Designing a minibinder against a BolA-like protein from Apatococcus

The target is a BolA-like protein from Apatococcus, possibly a single domain of it: MPLVAFEPIAGHRKFLDIKNISAAAEMPTAANVEQALRTALQARDVTVIDSSSGCGTSFTVAVISDQFEGKKSLQRHRMVNDALKPYMDEIHALSIKHCWTQEQQAAATNK

The starting minibinder is: QSKYSEKEQVEMLTDFFLVRKEAVIEDVKNGEDAEATVELLEEMMLEQIRIFNFGPSMLIVTRILLRMLRIQLRIMAQ

Co-folded model of the target and the binder:
């Protein structure tokens, strides 16, 4: 039965090879960003465009998720930022087209 | 020590602000308290400074950008 990580008193900790993980995930793709958004926000629909010509440093996103229900616009932006936390230090610019519920998406497409 | 030049830091922080200021404006138009909403944006911008390890002059940049937003919101309220 594993115990919760209890660090030795020495103050020098050998974390697992976390630094190798960071090097391996240096540049996110549009697919990585989409998957992170779908997973974290349980999104019904996600559109991701790499605005940096494939360099993985600037993205424009649109997200449809019912987790936005009852959330104000700025808080929805924060939810998107939090969902992309694994890539946050790699993404220099994130534009957000919209953060809608399914109901809001239906309203926008119903003339 | 940030890996970004000061110019890059200003550009990244300003871009973050400009995208989110539209959400602030929308929320205030829909009846949210203006100062509480600006304070949430400030918290998000301070988090960006920490994430990218931006220099302390970015705190001044943040203050300037939020002051301009507060002026805009006051004008909207007439």
């Amino acid at each position: 039965m594993p115990l919760v990580a209890f660090e030795p008193i020495a103050g020098h900790r050998k974390f697992l090879d976390i630094k190798n993980i960071s090097a391996a995930a240096e540049m996110p793709t549009a697919a990585n960003v989409e998957q992170a958004l779908r997973t974290a926000l349980q999104a019904r629909d996600v559109t991701v465009i790499d605005s940096s010509s494939g360099c993985g440093t600037s993205f424009t996103v649109a997200v449809i998720s019912d987790q936005f229900e009852g959330k104000k616009s700025l808080q929805r932006h924060r939810m998107v930022n939090d969902a992309l936390k694994p890539y946050m230090d790699e993404i220099h610019a994130l534009s957000i087209k919209h953060c809608w519920t399914q109901e809001q998406q239906a309203a926008a497409t119903n003339k | 020590q940030s890996k970004y030049s000061e110019k890059e830091q200003v550009e990244m922080l300003t871009d973050f602000f400009l995208v989110r200021k539209e959400a602030v404006i929308e929320d205030v138009k829909n009846g949210e308290d203006a100062e509480a909403t600006v304070e949430l944006l400030e918290e998000m911008m301070l988090e960006q400074i920490r994430i990218f390890n931006f220099g302390p002059s970015m705190l001044i940049v943040t203050r300037i950008l939020l002051r301009m937003l507060r002026i805009q919101l006051r004008i909207m309220a007439q």

Every structure and every change in binding described here comes from a computer model's assessment of predicted interfaces, and none has been measured.

Is predicted binding to the target enhanced by the binder swap M12→H? No, it is greatly diminished relative to the template, meaning the best design so far, here the starting one. M12, in the binder's first helix, rests against H92 in a target loop. Histidine trades that contact for a hydrogen bond to the backbone of H92, while binder L40 picks up target Q75. A flexible, nonpolar side chain probably covers the H92 ring in a way that a hydrogen bond cannot make up for. The template keeps M12.

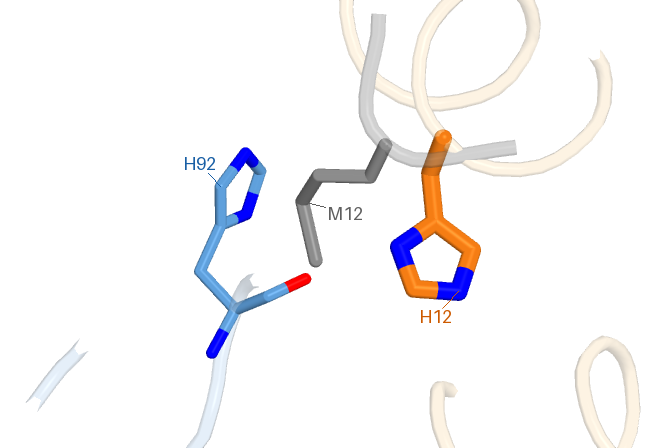
The M12→H swap beside target H92, with the old side chain in gray, the new one in orange and the target in blue. The close-ups each come from a single predicted structure, whose polar contacts are dashed; some don't hold up in repeat predictions, and the text doesn't count them.

Tighter or looser binding after R20→F together with I51→V? Much looser, the model predicts. R20, in the first helix, lies against target L74 and hydrogen-bonds to N81 and the backbone of L94. Phenylalanine touches L74, H77 and N81, but its ring offers no such bonds. In the second helix, valine at 51 keeps target M88 and loses D89. Binder F52 gains M88, while binder Y4 and M12 let go of target H92. We cannot divide the blame between the swaps, and neither is kept.

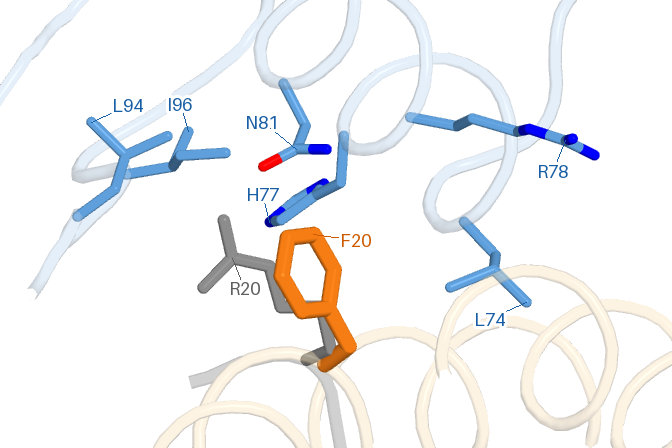
The R20→F swap among target L74, H77, R78, N81, L94 and I96.

Is the L41→V variant worse at binding the target than the template? Yes, it is predicted to be worse. L41, in the second helix, only grazes target L74. Valine sits against it more fully, and binder D27 gains a hydrogen bond to target S73, so the contacts do not explain the decline. Perhaps a short, branched side chain supports the binder's own helix less well. Leucine stays.

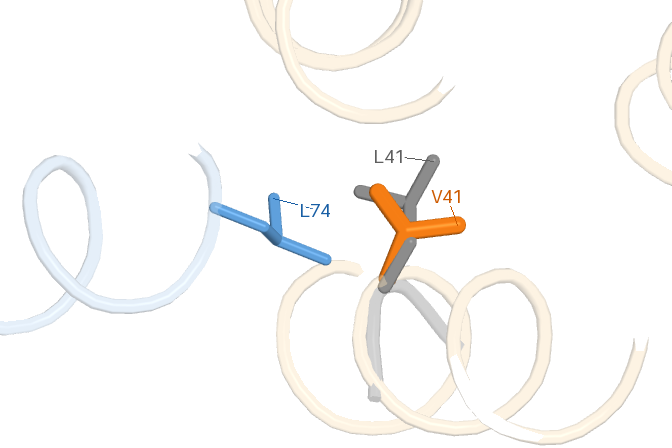
The L41→V swap next to target L74.

Does pairing R20→Y with A23→Q do anything to binding at all? Yes, it sharply weakens predicted binding. In the template, A23 nestles against target S73, L74 and H77, a helical turn from R20. With tyrosine and glutamine in these places, the model finds no reliable placement for the binder, so there are no new contacts to interpret. Crowding is a plausible cause, but the pair is dropped without our knowing each swap's share.

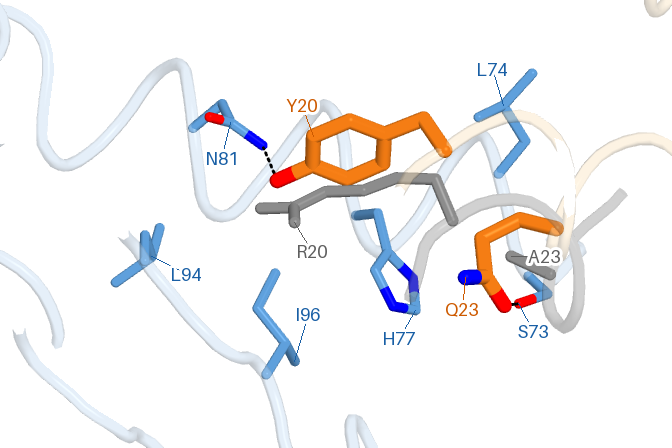
The R20→Y and A23→Q swaps with target S73, L74, H77, N81, L94 and I96.

Does F16→L enhance binding in the model? No, it diminishes it greatly. F16, in the first helix, makes only glancing contact with target N81, and leucine has no consistent contact with the target. So small a change at the interface hardly accounts for the outcome. The ring may fill space that holds the binder's helices in position, and it remains in the template.

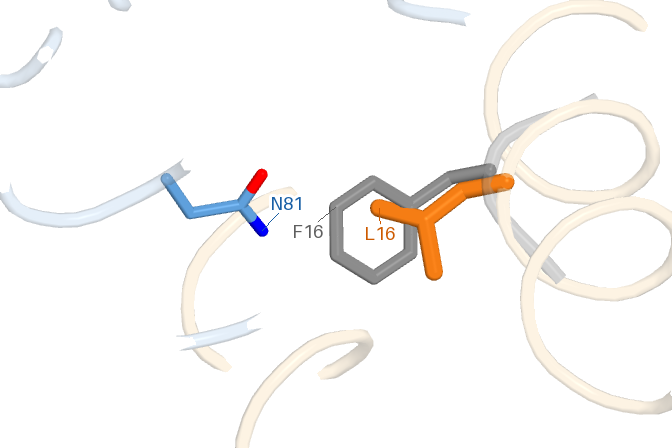
The F16→L swap near target N81.

Is the predicted grip tighter or looser after Q48→L? Looser. Glutamine and leucine alike just brush target M88 from the second helix. Elsewhere, binder K3 gains a salt bridge to target E90, and binder F52 settles against M88. These gains leave the result unexplained, though they show that a nonpolar side chain near a methionine is no guarantee of improvement. The swap is set aside.

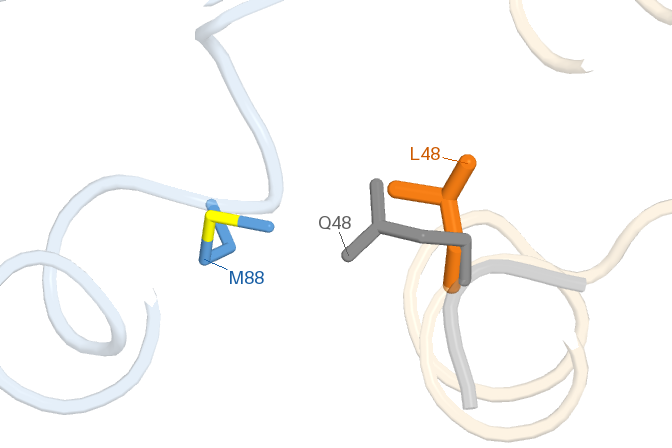
The Q48→L swap near target M88.

Is the variant carrying E32→D and M44→L a worse binder than the template? Yes, far worse by prediction. At 32, in the loop between the binder's helices, the shorter aspartate preserves both the contact and the salt bridge with target K72. M44, in the second helix, spans target L74, H77 and R78, whereas leucine misses H77. Methionine's longer reach may matter, although the aspartate could also carry a cost. Neither swap goes forward.

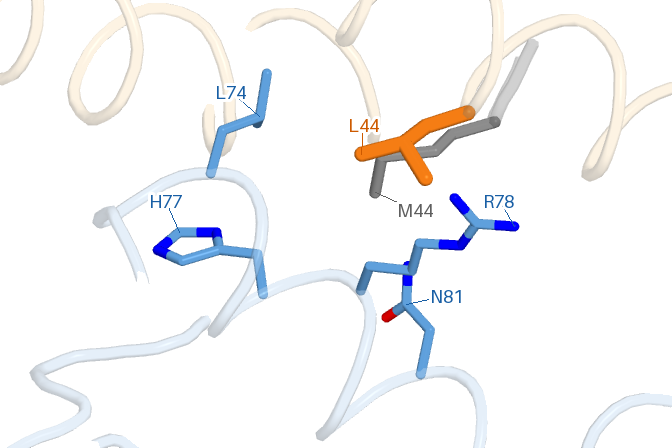
The M44→L swap facing target L74, H77, R78 and N81.

Does R20→Y on its own do anything to binding? Yes, it weakens it greatly in the model. Tyrosine lies against target L74, H77 and I96, but replaces arginine's hydrogen bonds to N81 and the L94 backbone with none of its own. Binder Y4 also loses its hydrogen bond to target H92. Taken with the phenylalanine variant, this suggests that a bulky ring suits this partly polar site poorly. The template is unchanged.

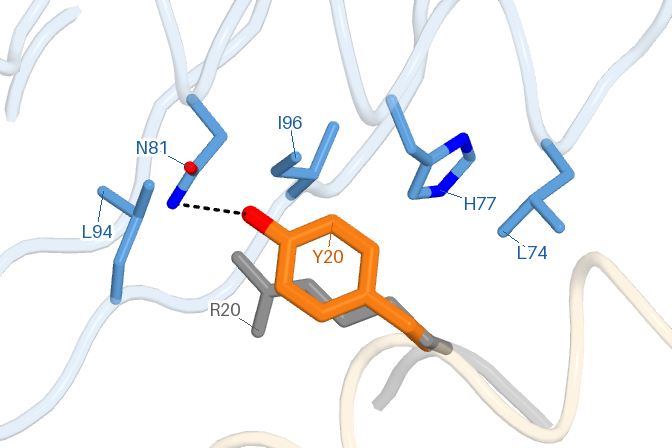
The R20→Y swap among target L74, H77, N81, L94 and I96.

Is binding enhanced when D15→E accompanies M44→L? No, the prediction is that it is diminished. D15, in the first helix, skims A93 and L94 on the target's strand, and glutamate skims only A93. Leucine at 44 again holds target L74 and R78 while losing H77. That recurring loss casts suspicion on the leucine, but it has appeared only in company, so the case is unproven. Both swaps are discarded.

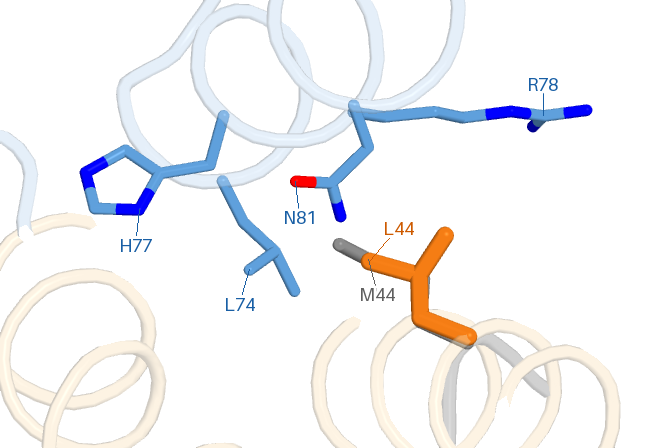
The M44→L swap with target L74, H77, R78 and N81.

Tighter or looser after M12→T and T37→M? Much looser, as computed. Threonine at 12 scarcely reaches target H92, while position 37, in the second helix, stays at the fringe of target L74 with either side chain. The result fits the idea that H92 needs a long nonpolar partner, though the swap at 37 may contribute. The template takes neither.

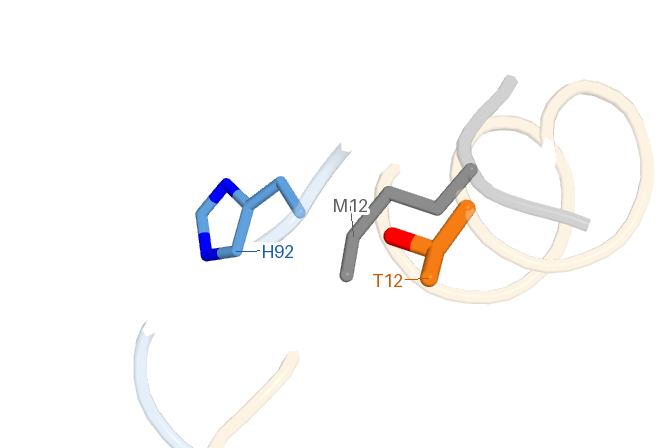
The M12→T swap beside target H92.

Is the I51→N variant worse at binding than the template? No, it is predicted to be about equivalent. Isoleucine leans on target M88 and D89, and asparagine touches them only lightly, while binder F52 gains contact with M88. The neighbor may be compensating, or this acidic edge of the site may simply tolerate a polar residue. With no clear gain, I51 stays.

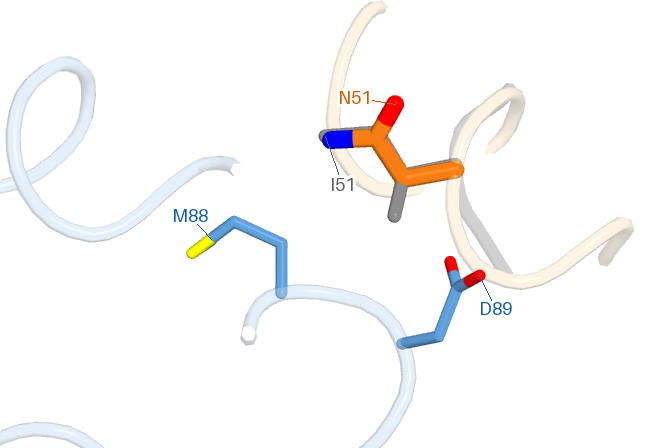
The I51→N swap near target M88 and D89.

Do D27→T and L41→F together do anything to binding? Yes, they weaken predicted binding severely, and the model cannot place the binder with any certainty. In the template, D27 of the first helix lies against target K72 and S73 and hydrogen-bonds to the backbone of S73 and L74. A carboxylate is well suited to the exposed backbone amides at the start of a target helix, and threonine probably cannot fill that role. Still, the added bulk beside target L74 at position 41 is not ruled out. Both swaps are left behind.

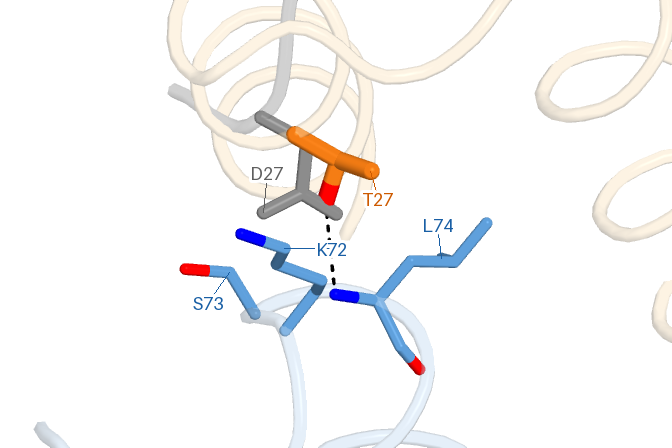
The D27→T swap with target K72, S73 and L74.

Is predicted binding enhanced by A23→Q alone? No, it is much diminished. Glutamine keeps alanine's contacts with target S73, L74 and H77 and even adds a hydrogen bond to S73, so no lost contact explains the fall. The likely inference is that the binder's helix approaches the target closely here, leaving comfortable room for little more than a methyl group. Alanine is retained.

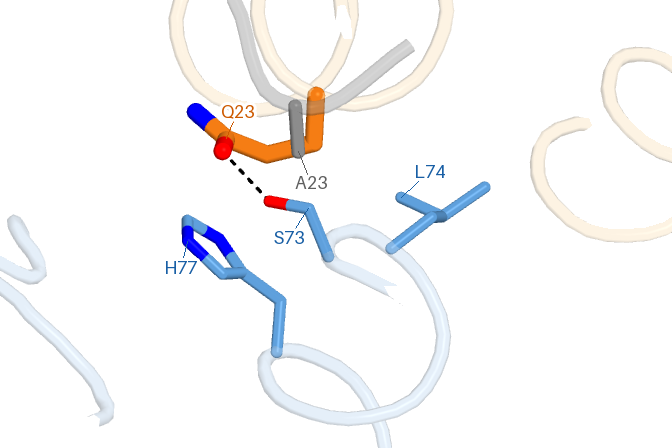
The A23→Q swap against target S73, L74 and H77.

Tighter or looser binding with V19→T and L41→S? Looser, according to the model. V19, in the first helix, sits against S95 on the target's strand. Threonine has a similar shape but makes only faint contact with H77, L94, S95 and I96. Serine at 41, like leucine, just grazes target L74. Each swap replaces nonpolar surface with a hydroxyl, and either could be responsible, so the template stands.

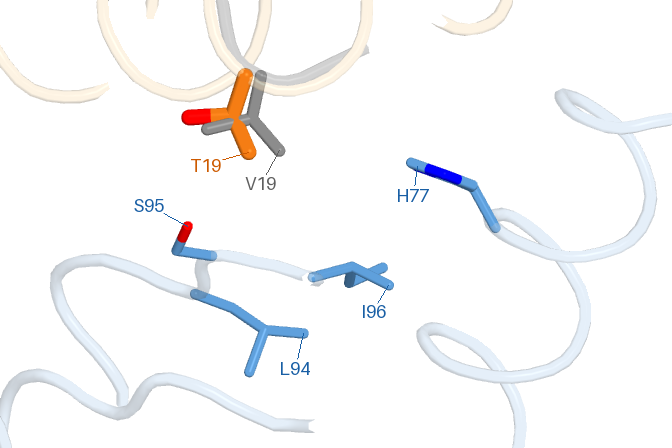
The V19→T swap near target H77, L94, S95 and I96.

Is L41→Y worse for binding than the template's leucine? No, the two come out roughly level in the prediction. Tyrosine makes fuller contact with target L74. Binder K3 gains a salt bridge to target E90, binder Y4 a hydrogen bond to the D89 backbone, and binder F52 a contact with I91. Against that, binder R20 loses target L74 and its bond to the L94 backbone, so gains and losses may cancel. Position 41 can evidently accept a ring, which points toward D27→T as the trouble in the earlier pair. L41 remains.

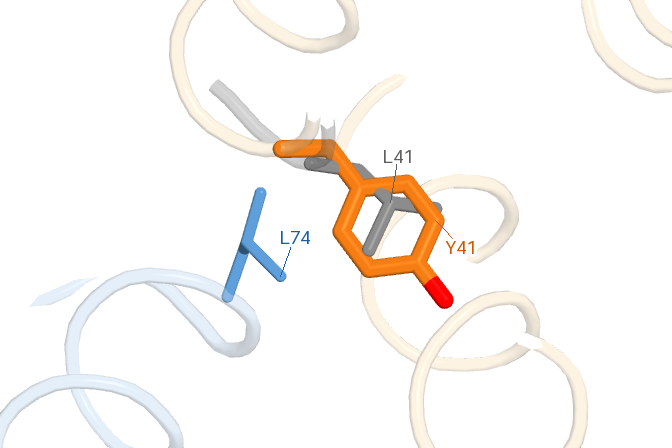
The L41→Y swap next to target L74.

Does D15→N combined with R20→N do anything to binding at all? Yes, it strengthens predicted binding. Asparagine at 15 skims target A93 and L94 as aspartate did. Asparagine at 20 keeps target L74 and hydrogen-bonds to H77, giving up arginine's bonds to N81 and the L94 backbone, while binder E43 draws against target R78. Arginine's particular bonds therefore look dispensable. A compact polar side chain may fit where the rings did not, and shedding a positive charge near the target's basic residues may help. Neither swap can claim the credit alone, and both enter the new template.

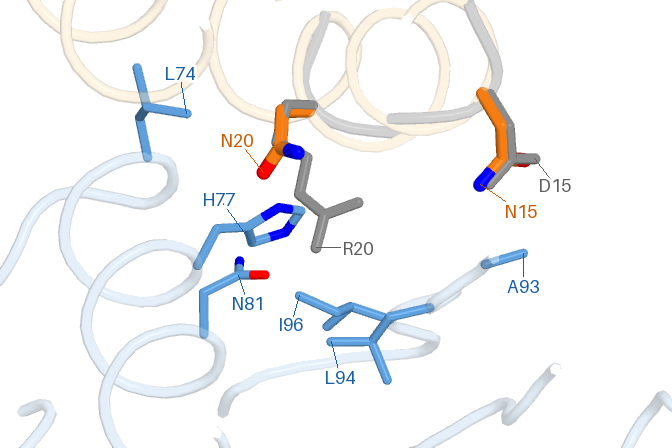
The R20→N and D15→N swaps with target L74, H77, N81, A93, L94 and I96.

Is binding enhanced by adding F52→K to this template? Yes, the model has it enhanced. At the end of the second helix, phenylalanine rests against target M88 and D89. Lysine instead hydrogen-bonds to the backbone of M88 and I91. Its ammonium group suits exposed carbonyl oxygens, and the nearby target acids D89 and E90 probably welcome the charge. Binder F16 and Q48 close in on target N81 and M88, respectively. Binder N20 loses target L74, and binder E47 gives up its salt bridge to R78 but also escapes the like charge of target D82. The swap is carried forward.

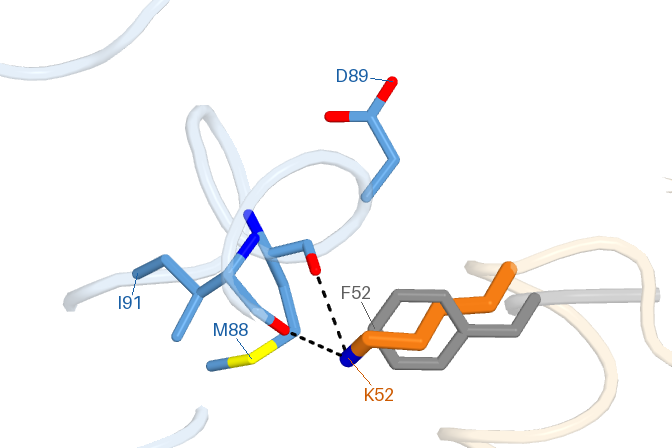
The F52→K swap with target M88, D89 and I91.

The best design overall thus carries D15→N, R20→N and F52→K. It is predicted to bind far better than the starting design, through a confidently modelled interface.

Its sequence is: QSKYSEKEQVEMLTNFFLVNKEAVIEDVKNGEDAEATVELLEEMMLEQIRIKNFGPSMLIVTRILLRMLRIQLRIMAQ

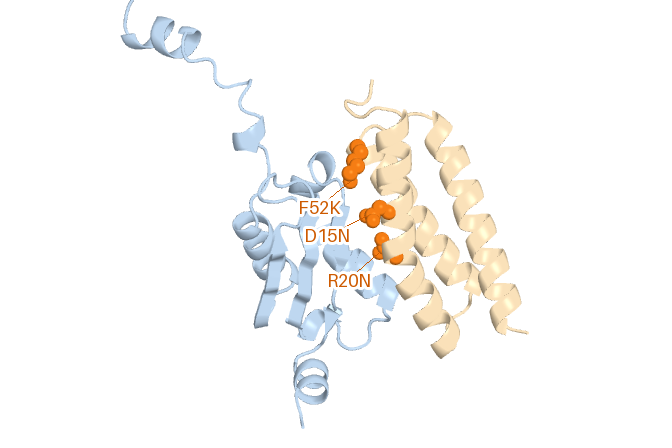
The final complex, with the target in pale blue, the binder in pale orange and the side chains that differ from the start as orange spheres.

What, then, does this target want from a binder? Around target S73, L74, H77 and R78, the predictions favor a small alanine at binder position 23, with nonpolar V24, L40 and M44 alongside. They favor keeping D27 against the backbone of S73 and L74, and acidic E32, E43 and E47 opposite target K72, R78 and K85. At binder position 20 they favor a compact hydrogen-bonding partner for H77, seen here only together with a neutral N15.

Across the rest of the site, the predictions favor binder M12 and Y4 against target H92, V19 against S95, the F16 ring beside N81, and a lysine at 52 reaching the backbone of M88 and I91. Binder position 51 tolerates asparagine, and 41 tolerates tyrosine. They disfavor rings at 20, a long side chain at 23, polar replacements at 12, smaller residues at 16 or 41, and leucine at 48. An extra contact or hydrogen bond often comes with weaker predicted binding, so the fit of the whole side chain appears to matter more.